Designing a nanobody against a KipI family protein

The surface this nanobody covers is mostly helical, mixing acidic and nonpolar side chains, and takes in the first few residues of the target chain. The target is a KipI family sensor histidine kinase inhibitor from Cocleimonas. All structures and outcomes here are computed predictions, plausible but untested by experiment.

Target sequence: MKVVSVSENTVVVLFEQKISQQVAAQVLKLKQLIDAELADYVIDIVPSYASIHLSFNLRKINHQGFVDKLETITDIVLNAAEDDTHDGQQKLIEIPVYYGEEVGLDLHEMTESTGLSIEQIIQMHHQKTYRVFALGFSPGFAFLGSVDQPIAVPRKETPRLSVPKGSLGIAGEQTAIYPFDSPGGWNIIGRTPMNLVDYNQHPPCEFEVGDSIKFNPISKQAYLDLGGEF

Starting nanobody: QVQLVESGGGLVQAGGSLRLSCAASGSSLIFKNMGWYRQAPGKQRDFLAVINSSGWAVYADSVKGRFTISRDNAKNTAYLQMNSLKVEDTAVYYCAAKLRSLILFQYWGQGTQVTVSS

Modelled complex:
């Protein structure tokens, strides 16, 4: 874990740049401590997969003063004993996915890069139970891991301008569902007809760090019957 | 050779108070951070409090309002004032310290027993 100065009022905390439950727990714990102890100084806090981007109020604290406080609370995260009680409260979420070529936009390209058939790619993806390692900036975007190495293809060099809501993607050892239409560079292998976000409830999404996710393949007809679109 | 030695542990009735001290020897440098941890039998080590060289401190929720960490940079010593003690506070209490940023705590004391009786 490393604190990097970006500008006079901006720092980034960089964690180990790998998919792990330990990194995800560290990101969450540090964010909680910043919210609890540094809120009076912080303008904006943006957690990501393995980083936290922070901007702070120079009228209240100078750069070195903020870094000194931040590094005090990073020691709490770094010296923490592993906490197994979090695993005892996790839940299993099952998500229906249609892996048809109409929605699995990158399935053919992945056969070339992996040497696997479409059927093999789909089987390897859905046979595994995944864990939520981190939550994204968008509500309902949960980073899941770990994707098996044979299908763990890197992000696309040129992202799509529009990835449809519900699209299921792979990027390296990560998998996730796009909760809304958005630009994105993940390799798209399927789509869920489920709405992952409901702003009429609190929280608007039920994903939590440590939850288990199982993808259940469904037929084209079942996808359409559940309200899926092409 | 840097050594941390905890003192001030012992037996106390619930609702009572204790003050722990952590004296450092073998270093003329002021530690960047000093902290207190505890471990009960069969449990993982718990974070209690940490304090930086400017005196800014952070506490675990379980002890906030009851425990106060402080330090004397001239003596290279940290203190833990523990008030309103509960039976659940029974543990071995460890002092920890580090000299440099972005390194885990480099030095740990041997611990001092605190026992809270009902």
């Amino acid at each position: 874990m490393k604190v990097v100065s970006v500008s006079e009022n901006t720092v980034v905390v960089l964690f180990e740049q790998k998919i792990s439950q330990q990194v995800a727990a560290q990101v969450l714990k540090l964010k909680q401590l910043i919210d609890a102890e540094l809120a009076d100084y912080v303008i904006d806090i943006v957690p990501s997969y393995a980083s936290i981007h922070l901007s702070f109020n120079l009228r209240k604290i100078n750069h070195q003063g903020f870094v000194d406080k931040l590094e005090t609370i990073t020691d709490i995260v770094l010296n923490a004993a592993e906490d197994d009680t979090h695993d005892g409260q996790q839940k299993l979420i099952e998500i229906p996915v249609y892996y048809g070529e109409e929605v699995g936009l990158d399935l053919h390209e992945m056969t070339e890069s992996t040497g696997l058939s479409i059927e093999q790619i789909i089987q390897m993806h859905h046979q595994k139970t995944y864990r939520v390692f981190a939550l994204g900036f968008s509500p309902g975007f949960a980073f899941l891991g770990s994707v098996d190495q044979p299908i763990a293809v890197p992000r696309k060099e040129t992202p799509r301008l529009s990835v449809p809501k519900g699209s299921l993607g792979i990027a390296g050892e990560q998998t996730a569902i796009y909760p809304f239409d958005s630009p994105g560079g993940w390799n798209i292998i399927g789509r869920t007809p489920m709405n992952l976000v409901d702003y009429n409830q609190h929280p608007p999404c039920e994903f939590e760090v440590g939850d288990s996710i199982k993808f259940n393949p469904i037929s084209k007809q079942a996808y359409l019957d559940l309200g899926g679109e092409f | 050779q840097v050594q941390l030695v905890e003192s001030g542990g012992g037996l106390v009735q619930a609702g009572g108070s204790l003050r722990l001290s952590c004296a450092a020897s073998g270093s003329s440098l002021i530690f960047k951070n000093m902290g207190w941890y505890r471990q009960a039998p069969g449990k993982q080590r718990d974070f209690l409090a940490v304090i930086n060289s400017s005196g800014w401190a952070v506490y675990a929720d379980s002890v906030k309002g009851r425990f106060t960490i402080s330090r004397d940079n001239a003596k290279n010593t940290a203190y833990l004032q523990m008030n309103s003690l509960k039976v659940e506070d029974t543990a071995v209490y460890y002092c920890a310290a580090k000299l440099r940023s972005l390194i885990l705590f480099q030095y740990w004391g041997q611990g001092t027993q605190v026992t809270v009786s009902s």

Numbering runs sequentially along each chain and follows no antibody scheme. Every edit is in the binder, either in its framework or in one of its binding loops, CDR1 to CDR3.

Round 1. Suppose someone changes N to I at position 52, in CDR2. Would that be an upgrade for binding?

Result: No, a predicted downgrade from the starting design. Binder N52 rests against target T72 and hydrogen bonds to it. Isoleucine cannot make that bond, but the variant has no reliable modelled placement, so the cause is uncertain. N52 stays.

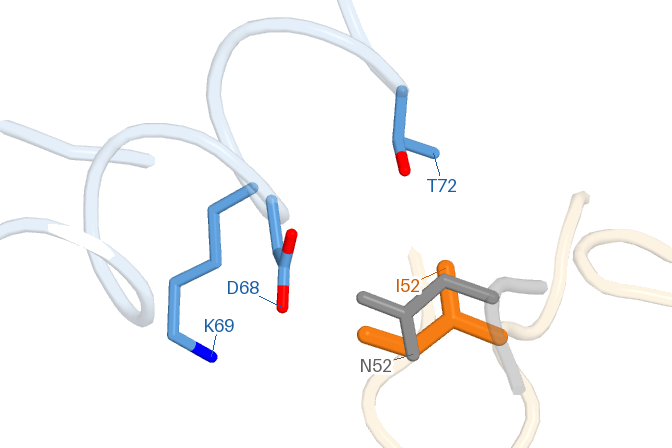
N to I at position 52 near target D68, K69 and T72, with the old side chain gray, the new one orange and target residues blue. These views use one predicted model apiece and draw its polar contacts as dashes; a bond that most other predictions lack is treated as absent in the text.

Round 2. Does N to H at position 52 make the binder stick better?

Result: No, predicted binding stays roughly where it was. Histidine gives up the contact and hydrogen bond with target T72 and leans on target D68 instead, which may be an even trade. The starting design is retained.

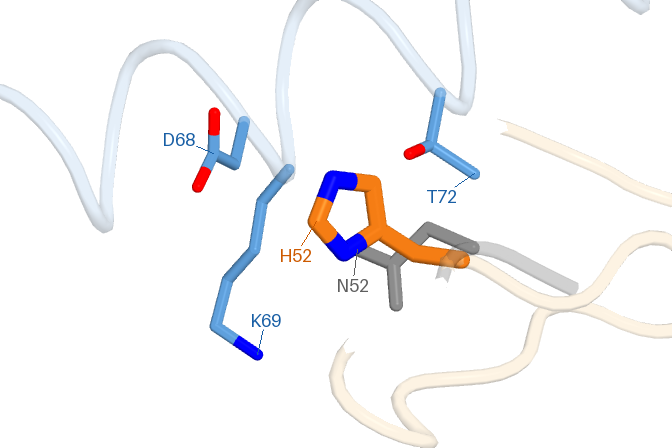
N to H at position 52, with target D68, K69 and T72.

Round 3. Is K to R at position 98, in CDR3, a gain, a loss or neutral for binding?

Result: A predicted gain. Both side chains lie against target D75 and form a salt bridge with it, but the binder shifts. Binder N33 now presses on D75, while binder Y37 hydrogen bonds to target N79 and binder W108 touches it. Binder L104 and F105 ease away from target L78 and N79, respectively. Arginine's broad charged group may meet the aspartate in a better geometry. R98 is carried forward.

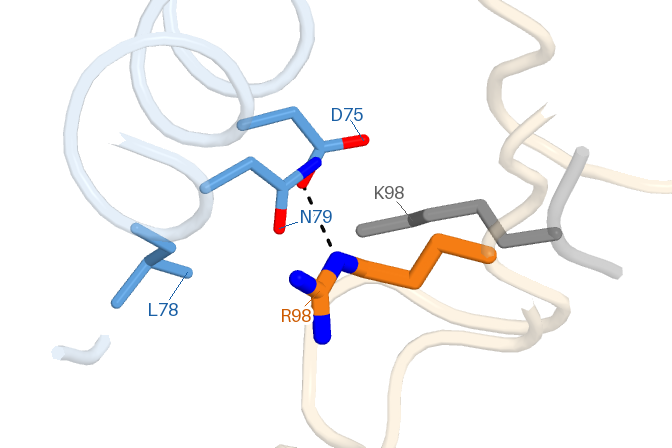
K to R at position 98, with target D75, L78 and N79.

Round 4. How should V to L at framework position 58 rank against the best design so far?

Result: Below it in predicted binding. Valine touches target E37 and I76. Leucine also reaches target I73, and the binder moves, suggesting that the extra bulk disturbs the fit. V58 stays.

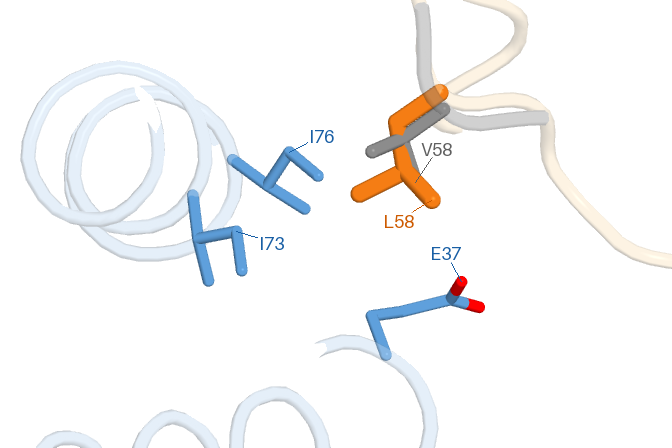
V to L at position 58, with target E37, I73 and I76.

Round 5. Can N to S at position 33, in CDR1, and I to R at position 103, in CDR3, be made without losing binding?

Result: Yes, binding is predicted to improve greatly. Binder N33 hydrogen bonds to target T72, D75 and the backbone of E71, whereas serine bonds only to D75. Binder R103 grazes target D75, L78 and N79, where isoleucine has no lasting contact.

The binder resettles, bringing its L102, L104 and F105 against target E71, N79 and D75, respectively. Its K32 loses a salt bridge to target D68, and its Y37 leaves target N79. A smaller residue at 33 may let the binder seat better, though neither edit is tested alone. Both are carried forward.

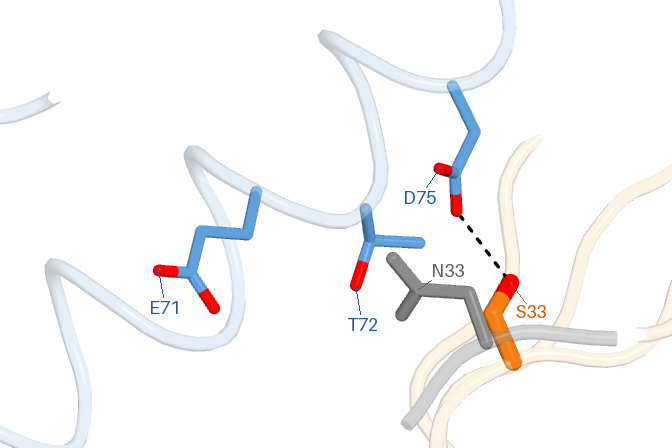
N to S at position 33, with target E71, T72 and D75.

Round 6. Would swapping L to Y at position 99, in CDR3, be an upgrade?

Result: No, the prediction is more of a wash. Neither side chain holds a contact with the target, which may explain the indifference, although binder L102 picks up target M1. L99 stays.

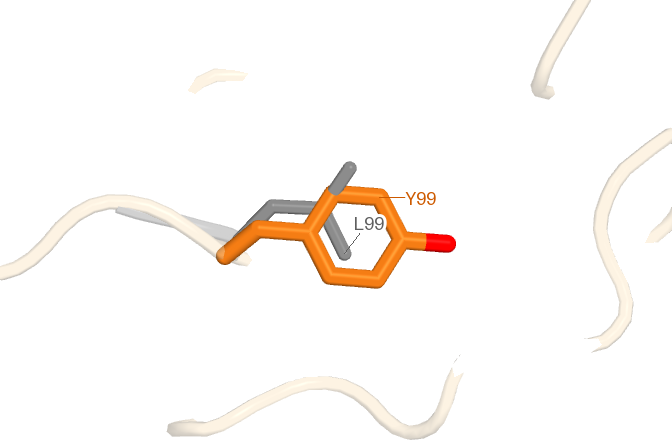
L to Y at position 99, with no target residue close enough to draw.

Round 7. Do R to E at position 100 and L to P at position 104, both in CDR3, make the binder stick better?

Result: Yes, predicted binding improves. Position 100 has no stable target contact before or after. Leucine at 104 rests on target L78 and N79, which proline only brushes, and binder L102 gains target M1. These contacts do not readily explain the result. Proline might stiffen the loop, but its effect cannot be separated from the charge change. Both edits are kept.

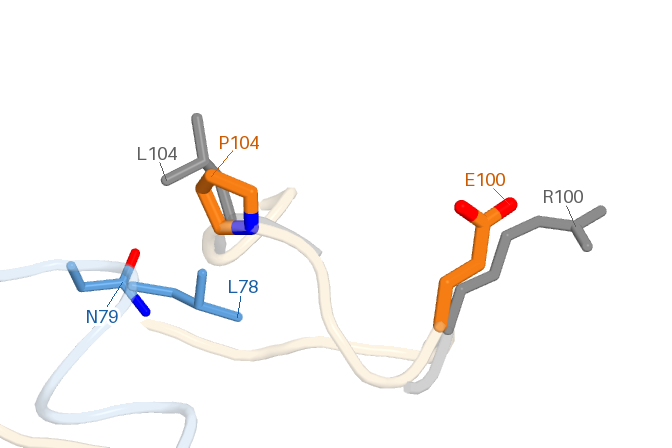
L to P at position 104 and R to E at position 100, with target L78 and N79.

Round 8. Is S to I at position 33 a gain, a loss or neutral?

Result: A large predicted loss. The hydrogen bond to target D75 gives way to contact with target T72. Binder L102 gains a backbone hydrogen bond to D75 but leaves target M1, and binder Q44 and V50 part from target A81 and T72, respectively. A branched, nonpolar group probably fits poorly where a small hydroxyl meets an aspartate. S33 stays.

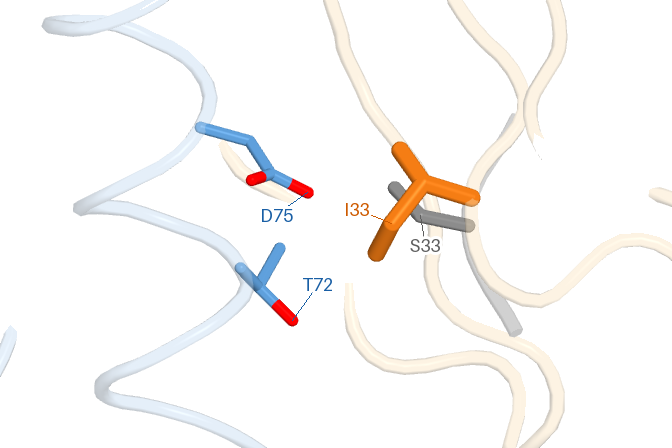
S to I at position 33, with target T72 and D75.

Round 9. Where does N to Y at position 52, together with F to W at CDR3 position 105, rank against the best design so far?

Result: Far below it in predicted binding. Before the edits, binder N52 touches target T72, and binder F105 lies against target D75 and N79, with a backbone hydrogen bond to N79. The variant cannot be placed with confidence. Both replacements are larger, so crowding is possible, but neither can be singled out. Both are dropped.

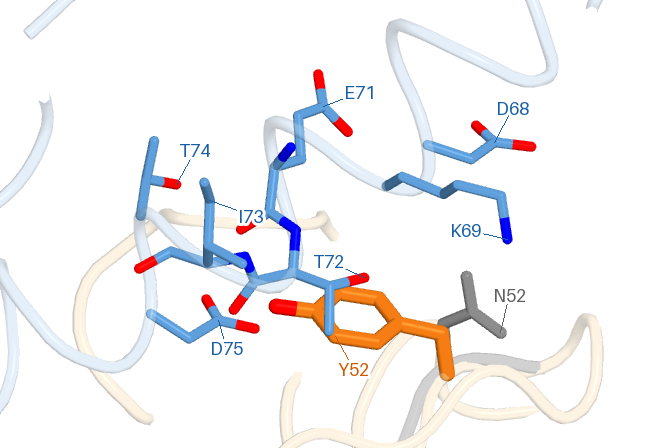
N to Y at position 52, laid onto the earlier design's pose, with target D68, K69 and E71 through D75.

Round 10. Can R to E at position 98 and L to K at CDR3 position 102 be made without losing binding?

Result: No, binding is expected to drop steeply. Glutamate replaces the salt bridge to target D75 with a nearby like charge. Leucine at 102 nestles among target M1, K2, V3, E71 and T74, of which lysine keeps only K2. Binder K32 gains a salt bridge to target E71, and binder Q44 leaves target A81. Repulsion and lost nonpolar contact could both contribute. Neither edit is kept.

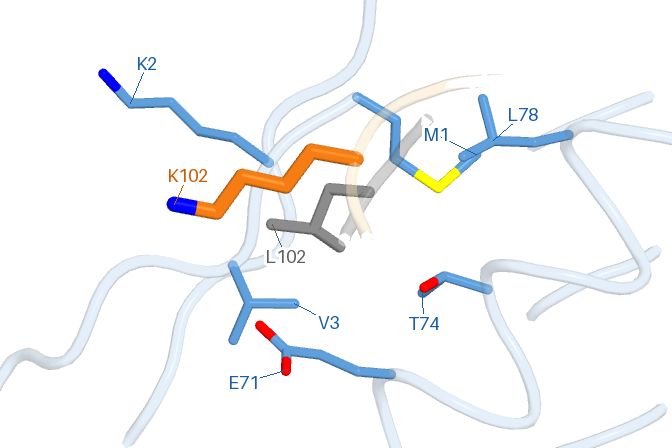
L to K at position 102, with target M1, K2, V3, E71, T74 and L78.

Round 11. Suppose V to A at position 58 comes with R to S at position 98. Is that an upgrade?

Result: No, a predicted downgrade. Alanine still touches target E37 but falls short of target I76, and serine loses arginine's hold on target D75. Either shortening could account for the decline. V58 and R98 stay.

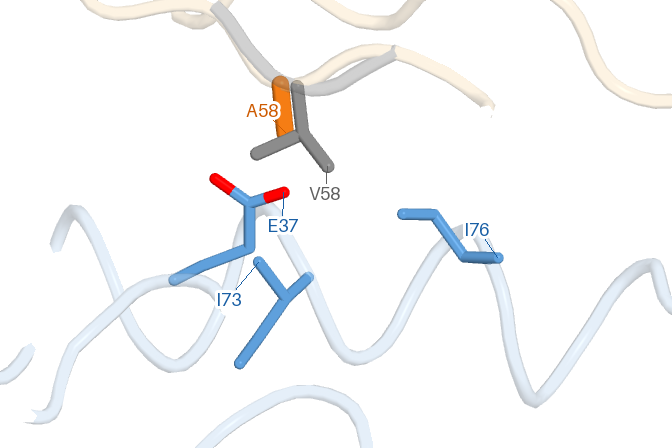
V to A at position 58, with target E37, I73 and I76.

Round 12. Does R to E at position 103 help the binder stick?

Result: No, modelled binding is about the same. Both residues merely skim target D75 and L78, though binder S101 stops resting against target E71. Tolerance of a charge reversal suggests that a positive charge matters little here. R103 stays.

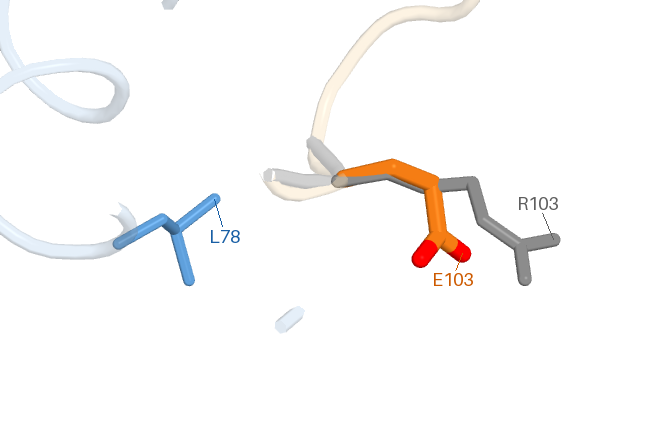
R to E at position 103, with target L78.

Round 13. Is V to P at framework position 50, with R to K at position 98, a gain, a loss or neutral?

Result: A large predicted loss. Proline keeps valine's contacts with target T72 and I76 and adds D75. Lysine keeps the salt bridge to D75 but no longer lies snugly against it. Binder Y37 gains a hydrogen bond to target N79, while binder S101 eases off target E71. Proline may distort the framework strand, and round 3 suggests lysine also has a cost. Both edits are dropped.

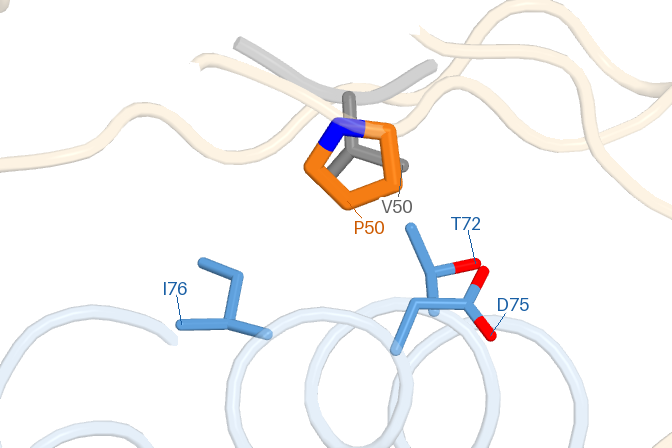
V to P at position 50, with target T72, D75 and I76.

Round 14. With binder E100 and P104 now in place, how does L to Y at position 99 rank against the best design so far?

Result: Level with it in predicted binding. As in round 6, neither residue engages the target steadily, so the ring seems to add nothing. L99 stays.

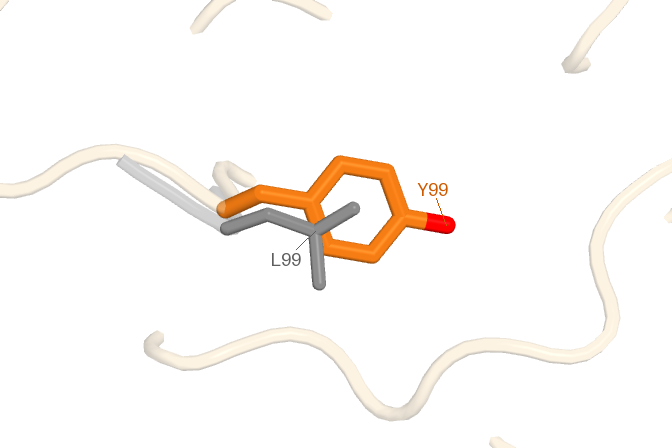
L to Y at position 99, with no target residue near enough to show.

Round 15. Can S to E at position 33 and V to I at position 50 be made without losing binding?

Result: No, predicted binding falls sharply. Glutamate hydrogen bonds to target T72, including its backbone, but puts a negative charge beside target D75, serine's former partner. Isoleucine touches target T72 and I76 just as valine does. Among other changes, binder K32 gains a salt bridge to target D68, binder N52 leaves T72, and binder S101 loses its hydrogen bond to target E71. Bulk and repulsion at 33 are plausible causes, though that edit is not isolated. Neither edit is kept.

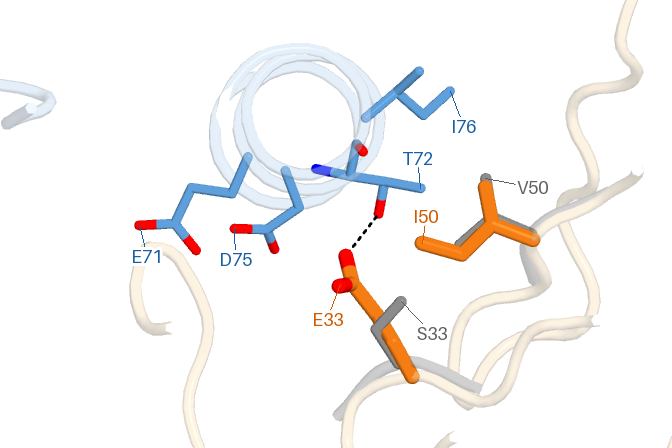
S to E at position 33 and V to I at position 50, with target E71, T72, D75 and I76.

Round 16. Would R to F at position 98, with P to A at position 104, be an upgrade?

Result: No, a large predicted downgrade. Phenylalanine lies against target D75, L78 and N79 but cannot form arginine's salt bridge, and alanine loses proline's light touch on L78 and N79. Binder F105 loses its D75 contact and its backbone bond to N79. At target E71, a salt bridge from binder K32 appears and the hydrogen bond from binder S101 goes. Lost charge pairing and a looser loop may both matter. Both edits are dropped.

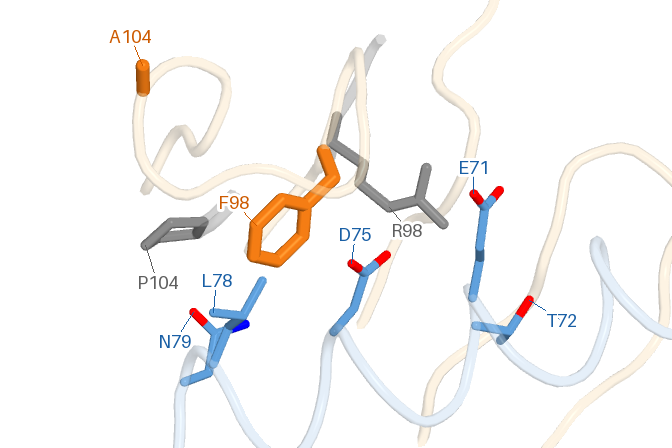
R to F at position 98 and P to A at position 104, with target E71, T72, D75, L78 and N79.

Round 17. Do S to R at position 33 and R to D at position 103 make the binder stick better?

Result: No, predicted binding is far worse. Arginine at 33 replaces serine's hydrogen bond with salt bridges to target E71 and D75, while aspartate at 103 has no lasting contact. Binder Y37 gains a hydrogen bond to target N79, but binder L102 leaves target M1 and V3, and binder S101 eases off E71. Despite its complementary charge, arginine may be too large for this site, although a cost from D103 cannot be excluded. Neither edit is kept.

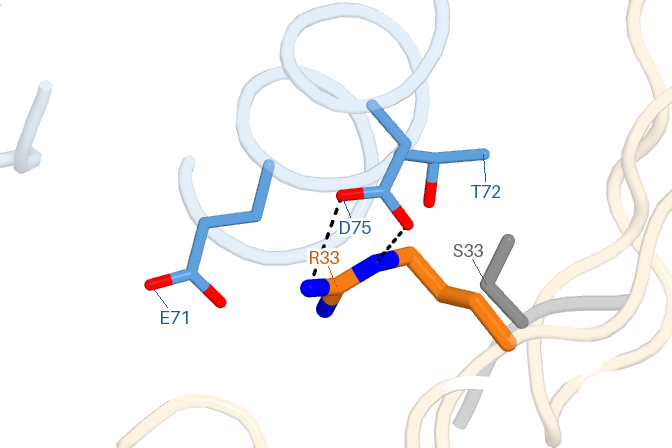
S to R at position 33, with target E71, T72 and D75.

The best design overall comes from round 7. It carries N to S at position 33, K to R at 98, R to E at 100, I to R at 103 and L to P at 104. It is predicted to bind far better than the start, with a confidently modelled interface.

Final nanobody: QVQLVESGGGLVQAGGSLRLSCAASGSSLIFKSMGWYRQAPGKQRDFLAVINSSGWAVYADSVKGRFTISRDNAKNTAYLQMNSLKVEDTAVYYCAARLESLRPFQYWGQGTQVTVSS

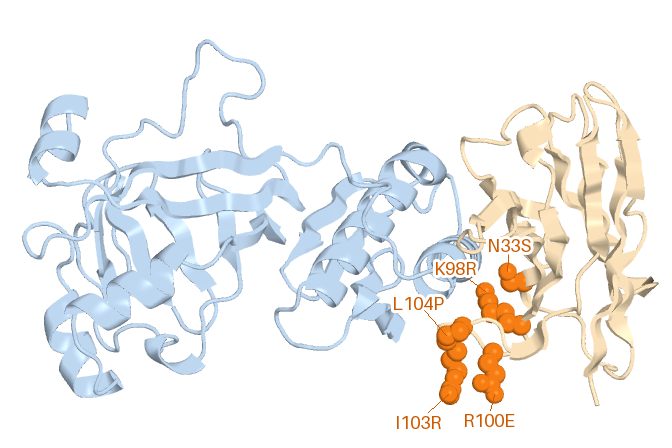
The whole final complex, with the target pale blue, the binder pale orange and side chains that differ from the start as orange spheres.

The predictions favor a binder organized around target D75, with arginine at binder position 98 for a salt bridge and a small serine at 33 for a hydrogen bond. Nonpolar binder residues surround this pair: L102 against the start of the target chain, F105 against target D75 and N79, and V50 and V58 against target I76. At binder position 52, polar asparagine or histidine fares better than isoleucine.

Other binder contacts are present but never edited. W56 spans target E37, L38, K69, T72 and I73, F47 meets target I76, K64 pairs with target E37, and S101 hydrogen bonds to target E71. Binder E100 and P104 are favored as a pair, while positions 99 and 103 tolerate the single edits tried.

The predictions argue against isoleucine at 33 or 52 and leucine at 58. With less certainty, because the edits come in pairs, they also disfavor long charged residues at 33, loss of the positive charge at 98, lysine at 102, proline at 50, alanine at 58 and bulkier rings at 52 and 105. On this surface, a side chain that fits appears to count for more than one that adds contacts.